Engineer: This site on the ribonuclease P protein component mixes greasy helical surface, exposed loop backbone and charges of both signs. How does a nanobody satisfy them all?

The target sequence: MHGKKGEIFSRKERIGKQEDIKRLFERGSRYHSKQYTLILLENDLDRLRLAVSMRRKIGGSAVRNYEKRVCREFFRREQGRFGKGFDVLIIVKERTDNFHSSYAALRGLFNRGFHSYLTVHET

The starting nanobody: QVQLVESGGGLVQAGGTLKLSCAASGSISGIQFMAWYRQAPGKQRELVASIIYRDSEGYADSVKGRFTISKDNAENTLYLRMNSLKPEDTAVYYCKALDRAGGRTSVYWGQGTQVTVSS

Computed backbone of the complex, before any changes:
């Protein structure tokens, strides 16, 4: 499939199995900001994967689709800064007022979360 | 395999400056997490500063604004520049590297370098 590298890469970036998403909720390390909760769980892959979840009361489908796009765009741009070997869940708790502000909030949260996690990890 | 060797420690008066180096035996550009820790006598080893991958930095509250972590991929060296040193900064300083591959984590520690801050 020539010229579909972006689409294939996007599929590899998704957490596709509900079992894996359930494991994130059950076992993952949690980090919080006002707008987002970040959940991290180690995986055995050489990449990061993303799932996005939202509070039921966040809004209708248009709002939900937009918030999902914000998180996915952030992940697309920034995942190379945080390495590999993690499944990542973002829980959207509030609507985005300004894309730039939400982007900065995600970056700060990811930075705090990964630093906190990797600081305490030992083998 | 990565070997880490710290240097640059010593005795310095309060208010002084030191720059620690952690020389690596191999490339550090792809290592997920590198950090400086310290351990004072009778205390647990604690994080001082960390860097994820390229340039995402983190600092302990006690050193923010005084210490700077940096990574020089061309020289395969991690640095800690320490300004406005206090007697409380007295400790053995350790370099750590952490990398993940295939669900396995590899952790490497240096042997440490002593920093002593006197009044």

Analyst: Structures and binding changes here are computed by a model, not measured. Numbering runs sequentially along each chain, with no antibody scheme. Each variant is compared with the best design so far, the reference.

Engineer: In CDR2, G58 only grazes target H115. Is G58Y predicted to bind better?

Analyst: Yes, better, and it becomes the reference. Tyrosine rests against H115, probably covering surface that glycine leaves bare.

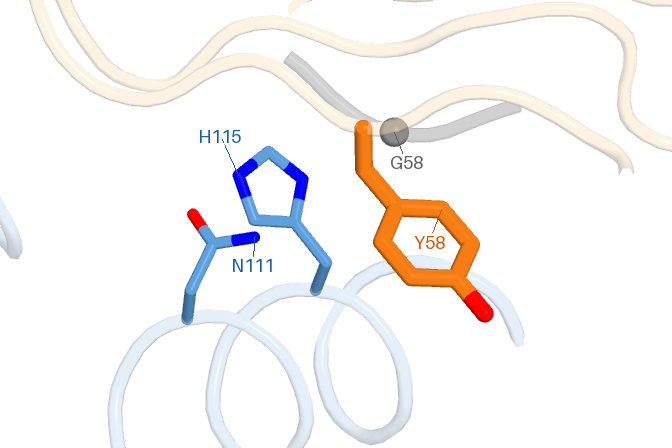
G58Y near target N111 and H115, with the old side chain gray, the new one orange and target residues blue. Only one of the repeated predictions is pictured each time, with dashes for its possible hydrogen bonds; the discussion ignores those that don't recur across predictions.

Engineer: Q32 in CDR1 hydrogen-bonds to the backbone of target F82 and K84 and touches G83 and L118. Is modelled binding more or less avid with Q32R?

Analyst: Less avid. Arginine keeps only the K84 bond, suggesting that glutamine's shorter, neutral side chain fits this loop better.

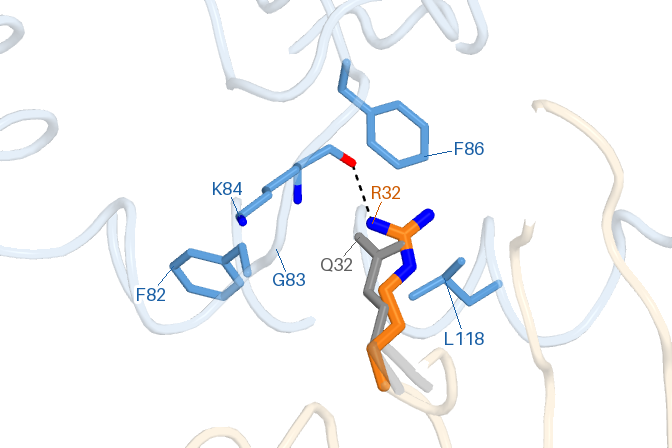
Q32R beside target F82, G83, K84 and L118.

Engineer: Q32K/D55E changes that glutamine and CDR2's D55, which touches target R81. What's the predicted verdict?

Analyst: Unfavorable. E55 forms a salt bridge with R81, but K32 finds no steady partner. The lost loop bonds may outweigh the bridge.

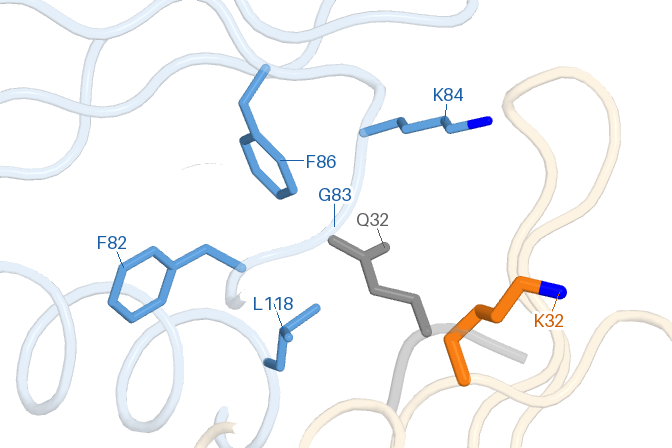
Q32K beside target F82, G83 and K84.

Engineer: F33 in CDR1 lies against target L118, and G103 in CDR3 brushes D44. Should F33Y/G103Y bind better?

Analyst: No, the prediction is worse. Y33 adds a hydrogen bond to target T119 and Y103 meets D44, but binder Q32 loses G83 and K84. The added bulk may disturb the fit.

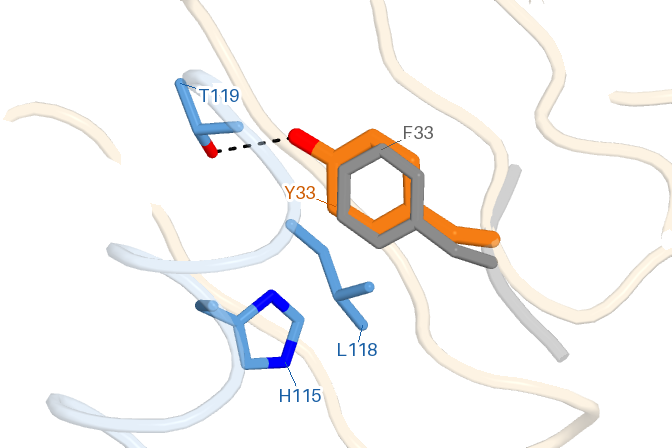
F33Y near target L118 and T119.

Engineer: A101 in CDR3 hardly reaches target D46. How avid is A101K in the model?

Analyst: About equally avid, so the reference stays. Lysine makes no lasting contact; a nearby opposite charge doesn't guarantee a salt bridge.

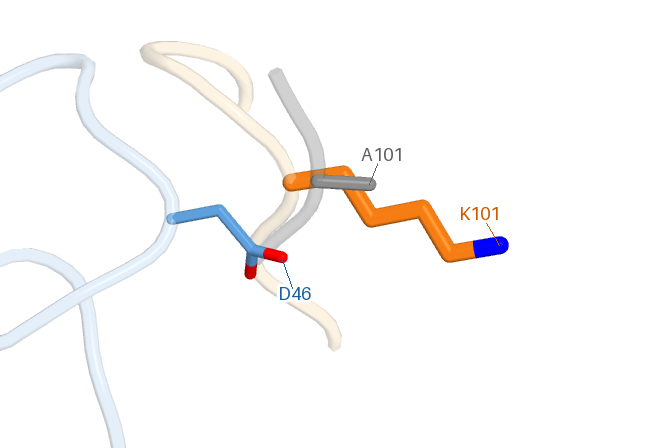
A101K near target D46.

Engineer: F33L/E57T alters the ring against target L118 and a CDR2 residue whose backbone bonds to target N111. The computed verdict?

Analyst: Favorable, and both mutations carry forward. L33 touches L118 and T119, while T57 keeps the backbone bond, though binder Q32 loses G83 and K84. Leucine may fit the helix better, or shedding glutamate's charge may help; neither is isolated.

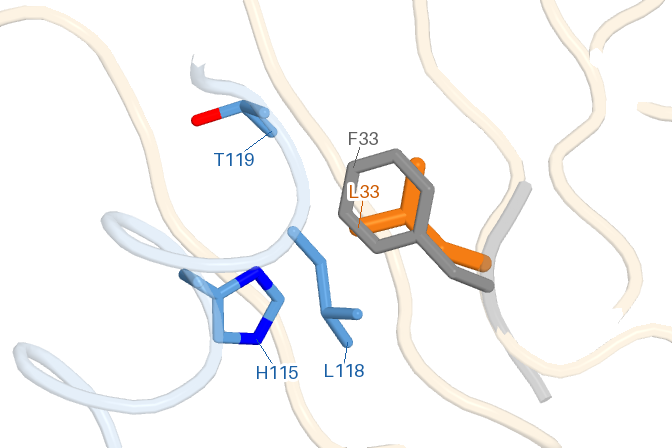
F33L near target L118 and T119.

Engineer: S56 in CDR2 touches target R81 and hydrogen-bonds to N111 and H115. Is S56D expected to improve binding?

Analyst: No, it is far worse. Aspartate keeps those bonds but gains no salt bridge, and binder L33 and Y53 lose contacts. In this loop arrangement, the charge may be confined without a partner.

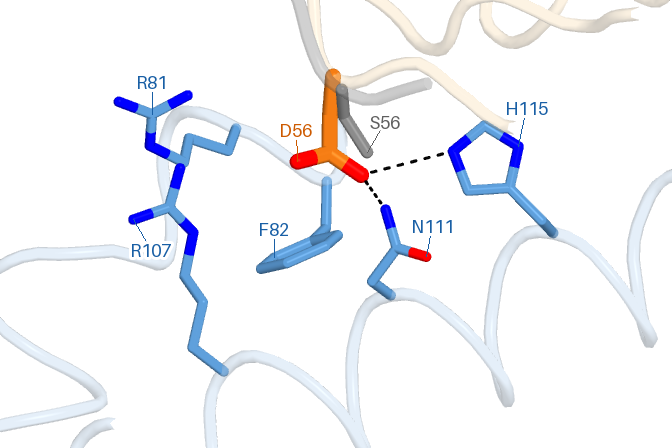
S56D among target R81, R107, N111 and H115.

Engineer: D55 now forms a salt bridge with target R81. Does D55W raise or lower predicted avidity?

Analyst: It lowers it. Tryptophan leans on R81, but that probably doesn't repay the lost charge pairing.

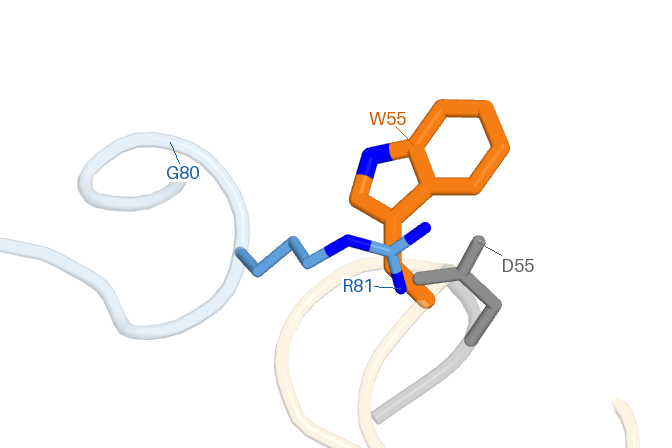
D55W near target G80 and R81.

Engineer: Q32R/D55G changes the same aspartate and Q32, which in this reference just touches target L118. What does the model conclude?

Analyst: Much weaker binding. Both new residues scarcely reach the target, and the framework's Y37 and L47 lose target T119. The damage seems to spread beyond the mutated positions.

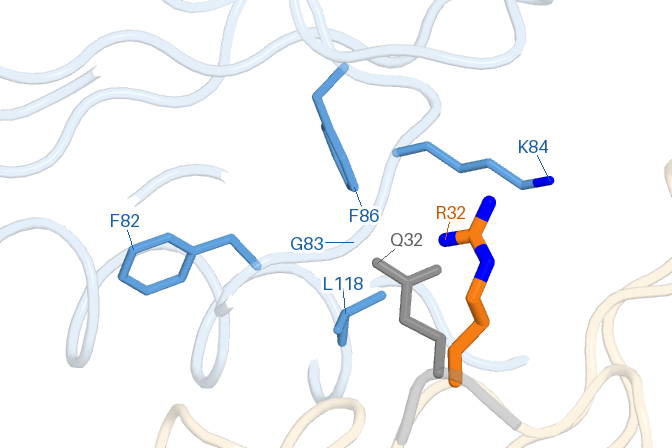
Q32R near target K84, F86 and L118.

Engineer: Q32R/R54G pairs that CDR1 mutation with one at CDR2's R54, which has no stable contact. Is predicted binding better?

Analyst: No, far worse. R32 bonds to target K84's backbone and G54 skims G80 and R81, but the framework again loses T119. The shared arginine is a suspect.

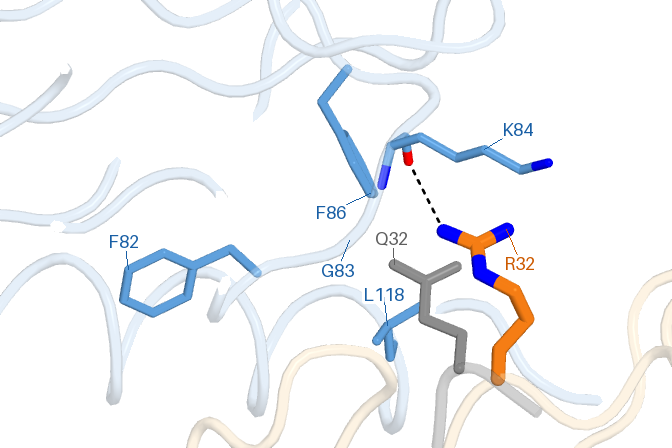
Q32R beside target K84 and L118.

Engineer: And Q32R alone, replacing the glutamine against target L118 in this reference: more or less avid?

Analyst: Far less, by prediction. It bonds to K84's backbone but leaves L118, and binder Y37, T57 and R100 lose contacts. Arginine alone could thus account for both preceding results.

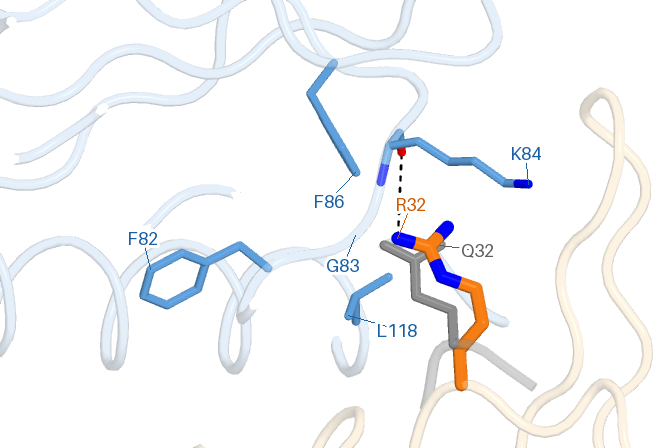
Q32R with target F82, K84 and L118.

Engineer: I52L/R54G/S56D is all CDR2. I52 touches target F82, F114, H115 and L118, R54 is unengaged, and S56 meets R81, N111 and H115. The predicted verdict?

Analyst: Favorable, making this the reference. L52 keeps all but L118, G54's backbone bonds to R81, and D56 forms salt bridges with R81 and R107. Binder D55 gives up its bridge, while Q32 regains K84. Since S56D alone scores so poorly, its companions probably let the loop position the aspartate, perhaps through glycine's flexibility and the removal of a competing positive charge.

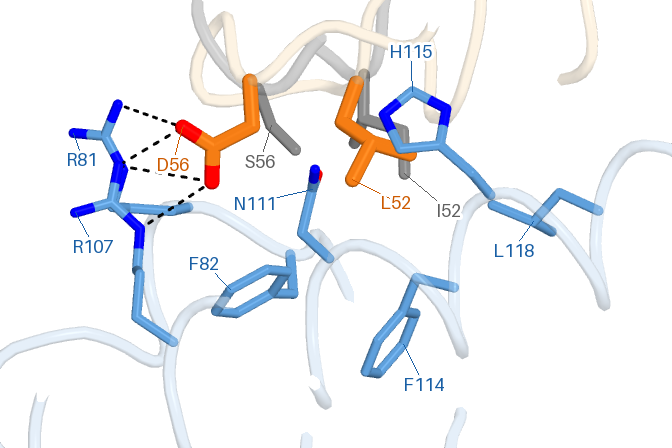
I52L and S56D among target R81, F82, R107, F114 and H115.

Engineer: Y53 lies on target G80 and G83, and Y58 on H115. CDR3's R100 pairs with E42, touches F86 and bonds to the backbone of N43 and G85. Should Y53S/Y58H/R100E bind better?

Analyst: No, far worse is predicted, and the model cannot place the binder reliably. Shrinking both tyrosines and putting an acid near E42 could each hurt, but their effects are inseparable.

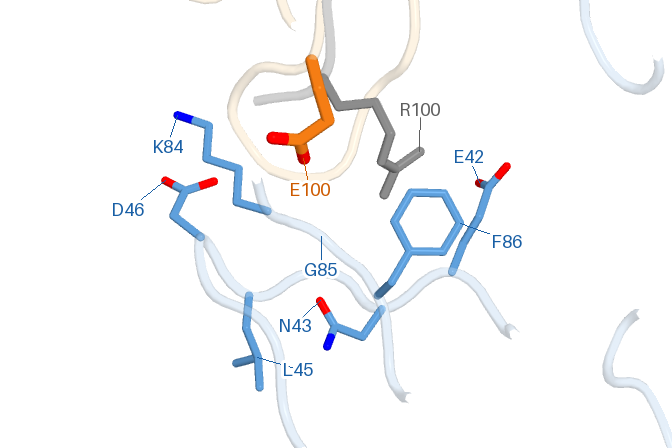
R100E near target E42, N43 and F86, with the variant laid onto the earlier design's pose.

Engineer: G30 in CDR1 has no steady contact, while Q32 again holds target F82, G83, K84 and L118. How does expected avidity move with G30N/Q32R?

Analyst: Down. N30 only brushes K84. R32 gains a salt bridge with target E42 but loses F82 and G83, and binder K96 loses its bridge to target E122. The new pairing apparently doesn't cover those losses.

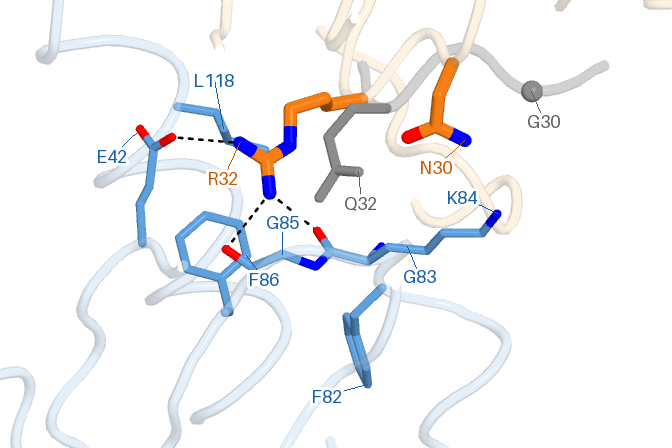
G30N and Q32R near target E42, K84 and F86.

Engineer: Q32R/T105H changes that glutamine and CDR3's T105, which grazes target E42. The modelled verdict?

Analyst: Strongly unfavorable. R32 and H105 both engage E42, while binder R100 loses its close fit against E42 and F86. They may be crowding it out.

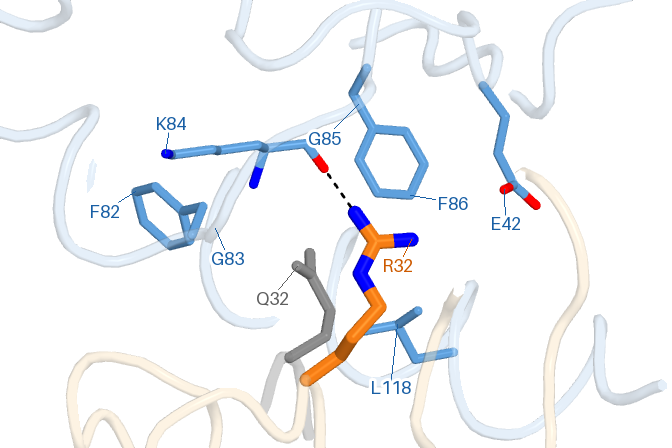
Q32R near target E42, K84 and F86.

Engineer: Q32R/T105H/S106Y also changes CDR3's S106, which has no regular partner. Is it predicted to beat the reference?

Analyst: No, it is far worse. Y106 stays unengaged, H105 bonds to target E42, and R32 holds only K84. Binder R100 again loses contacts, so the tyrosine seems to repair nothing.

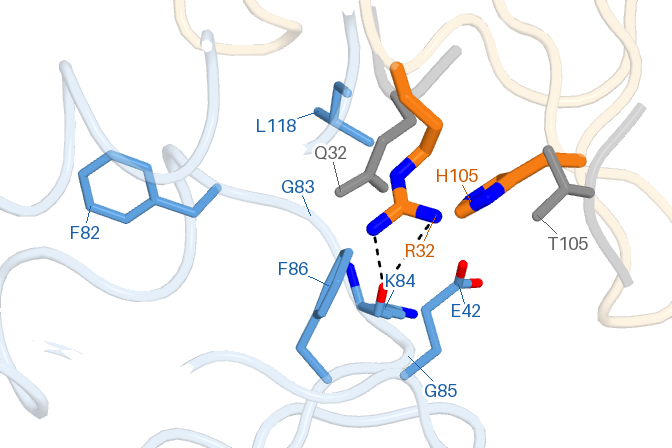
Q32R and T105H near target E42 and K84.

Engineer: Which design is best overall?

Analyst: The one carrying F33L/I52L/R54G/S56D/E57T/G58Y. It is predicted to bind far better than the start, with a confidently modelled interface.

Its sequence: QVQLVESGGGLVQAGGTLKLSCAASGSISGIQLMAWYRQAPGKQRELVASILYGDDTYYADSVKGRFTISKDNAENTLYLRMNSLKPEDTAVYYCKALDRAGGRTSVYWGQGTQVTVSS

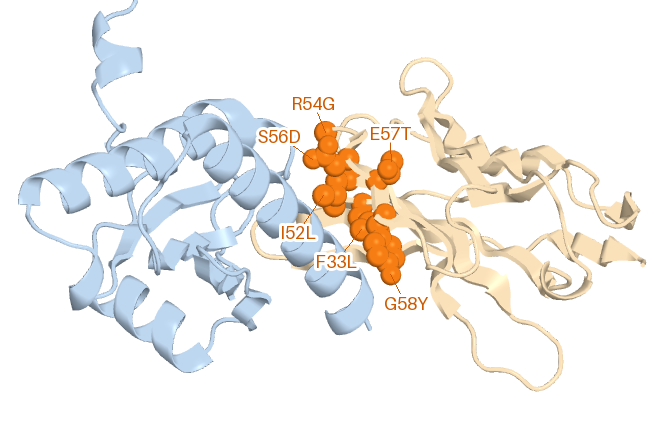
The final complex, with the target pale blue, the binder pale orange and side chains that differ from the start as orange spheres.

Engineer: So what does this target want from a binder?

Analyst: The predictions favor neutral glutamine at binder position 32 for the target's loop backbone, and hydrophobic cover for its helix: leucines at 33 and 52 and tyrosine at 58, although only that tyrosine's gain is isolated. They favor aspartate at 56 facing target R81 and R107 when L52 and G54 accompany it. The best design also keeps Y53 over target G80 and G83, R100 paired with target E42, and K96 with target E122.

They argue against long positive side chains at 32, aspartate at 56 on its own, and trading the acid at 55 for bulk while it pairs with R81. Avoid new contacts that cost established ones.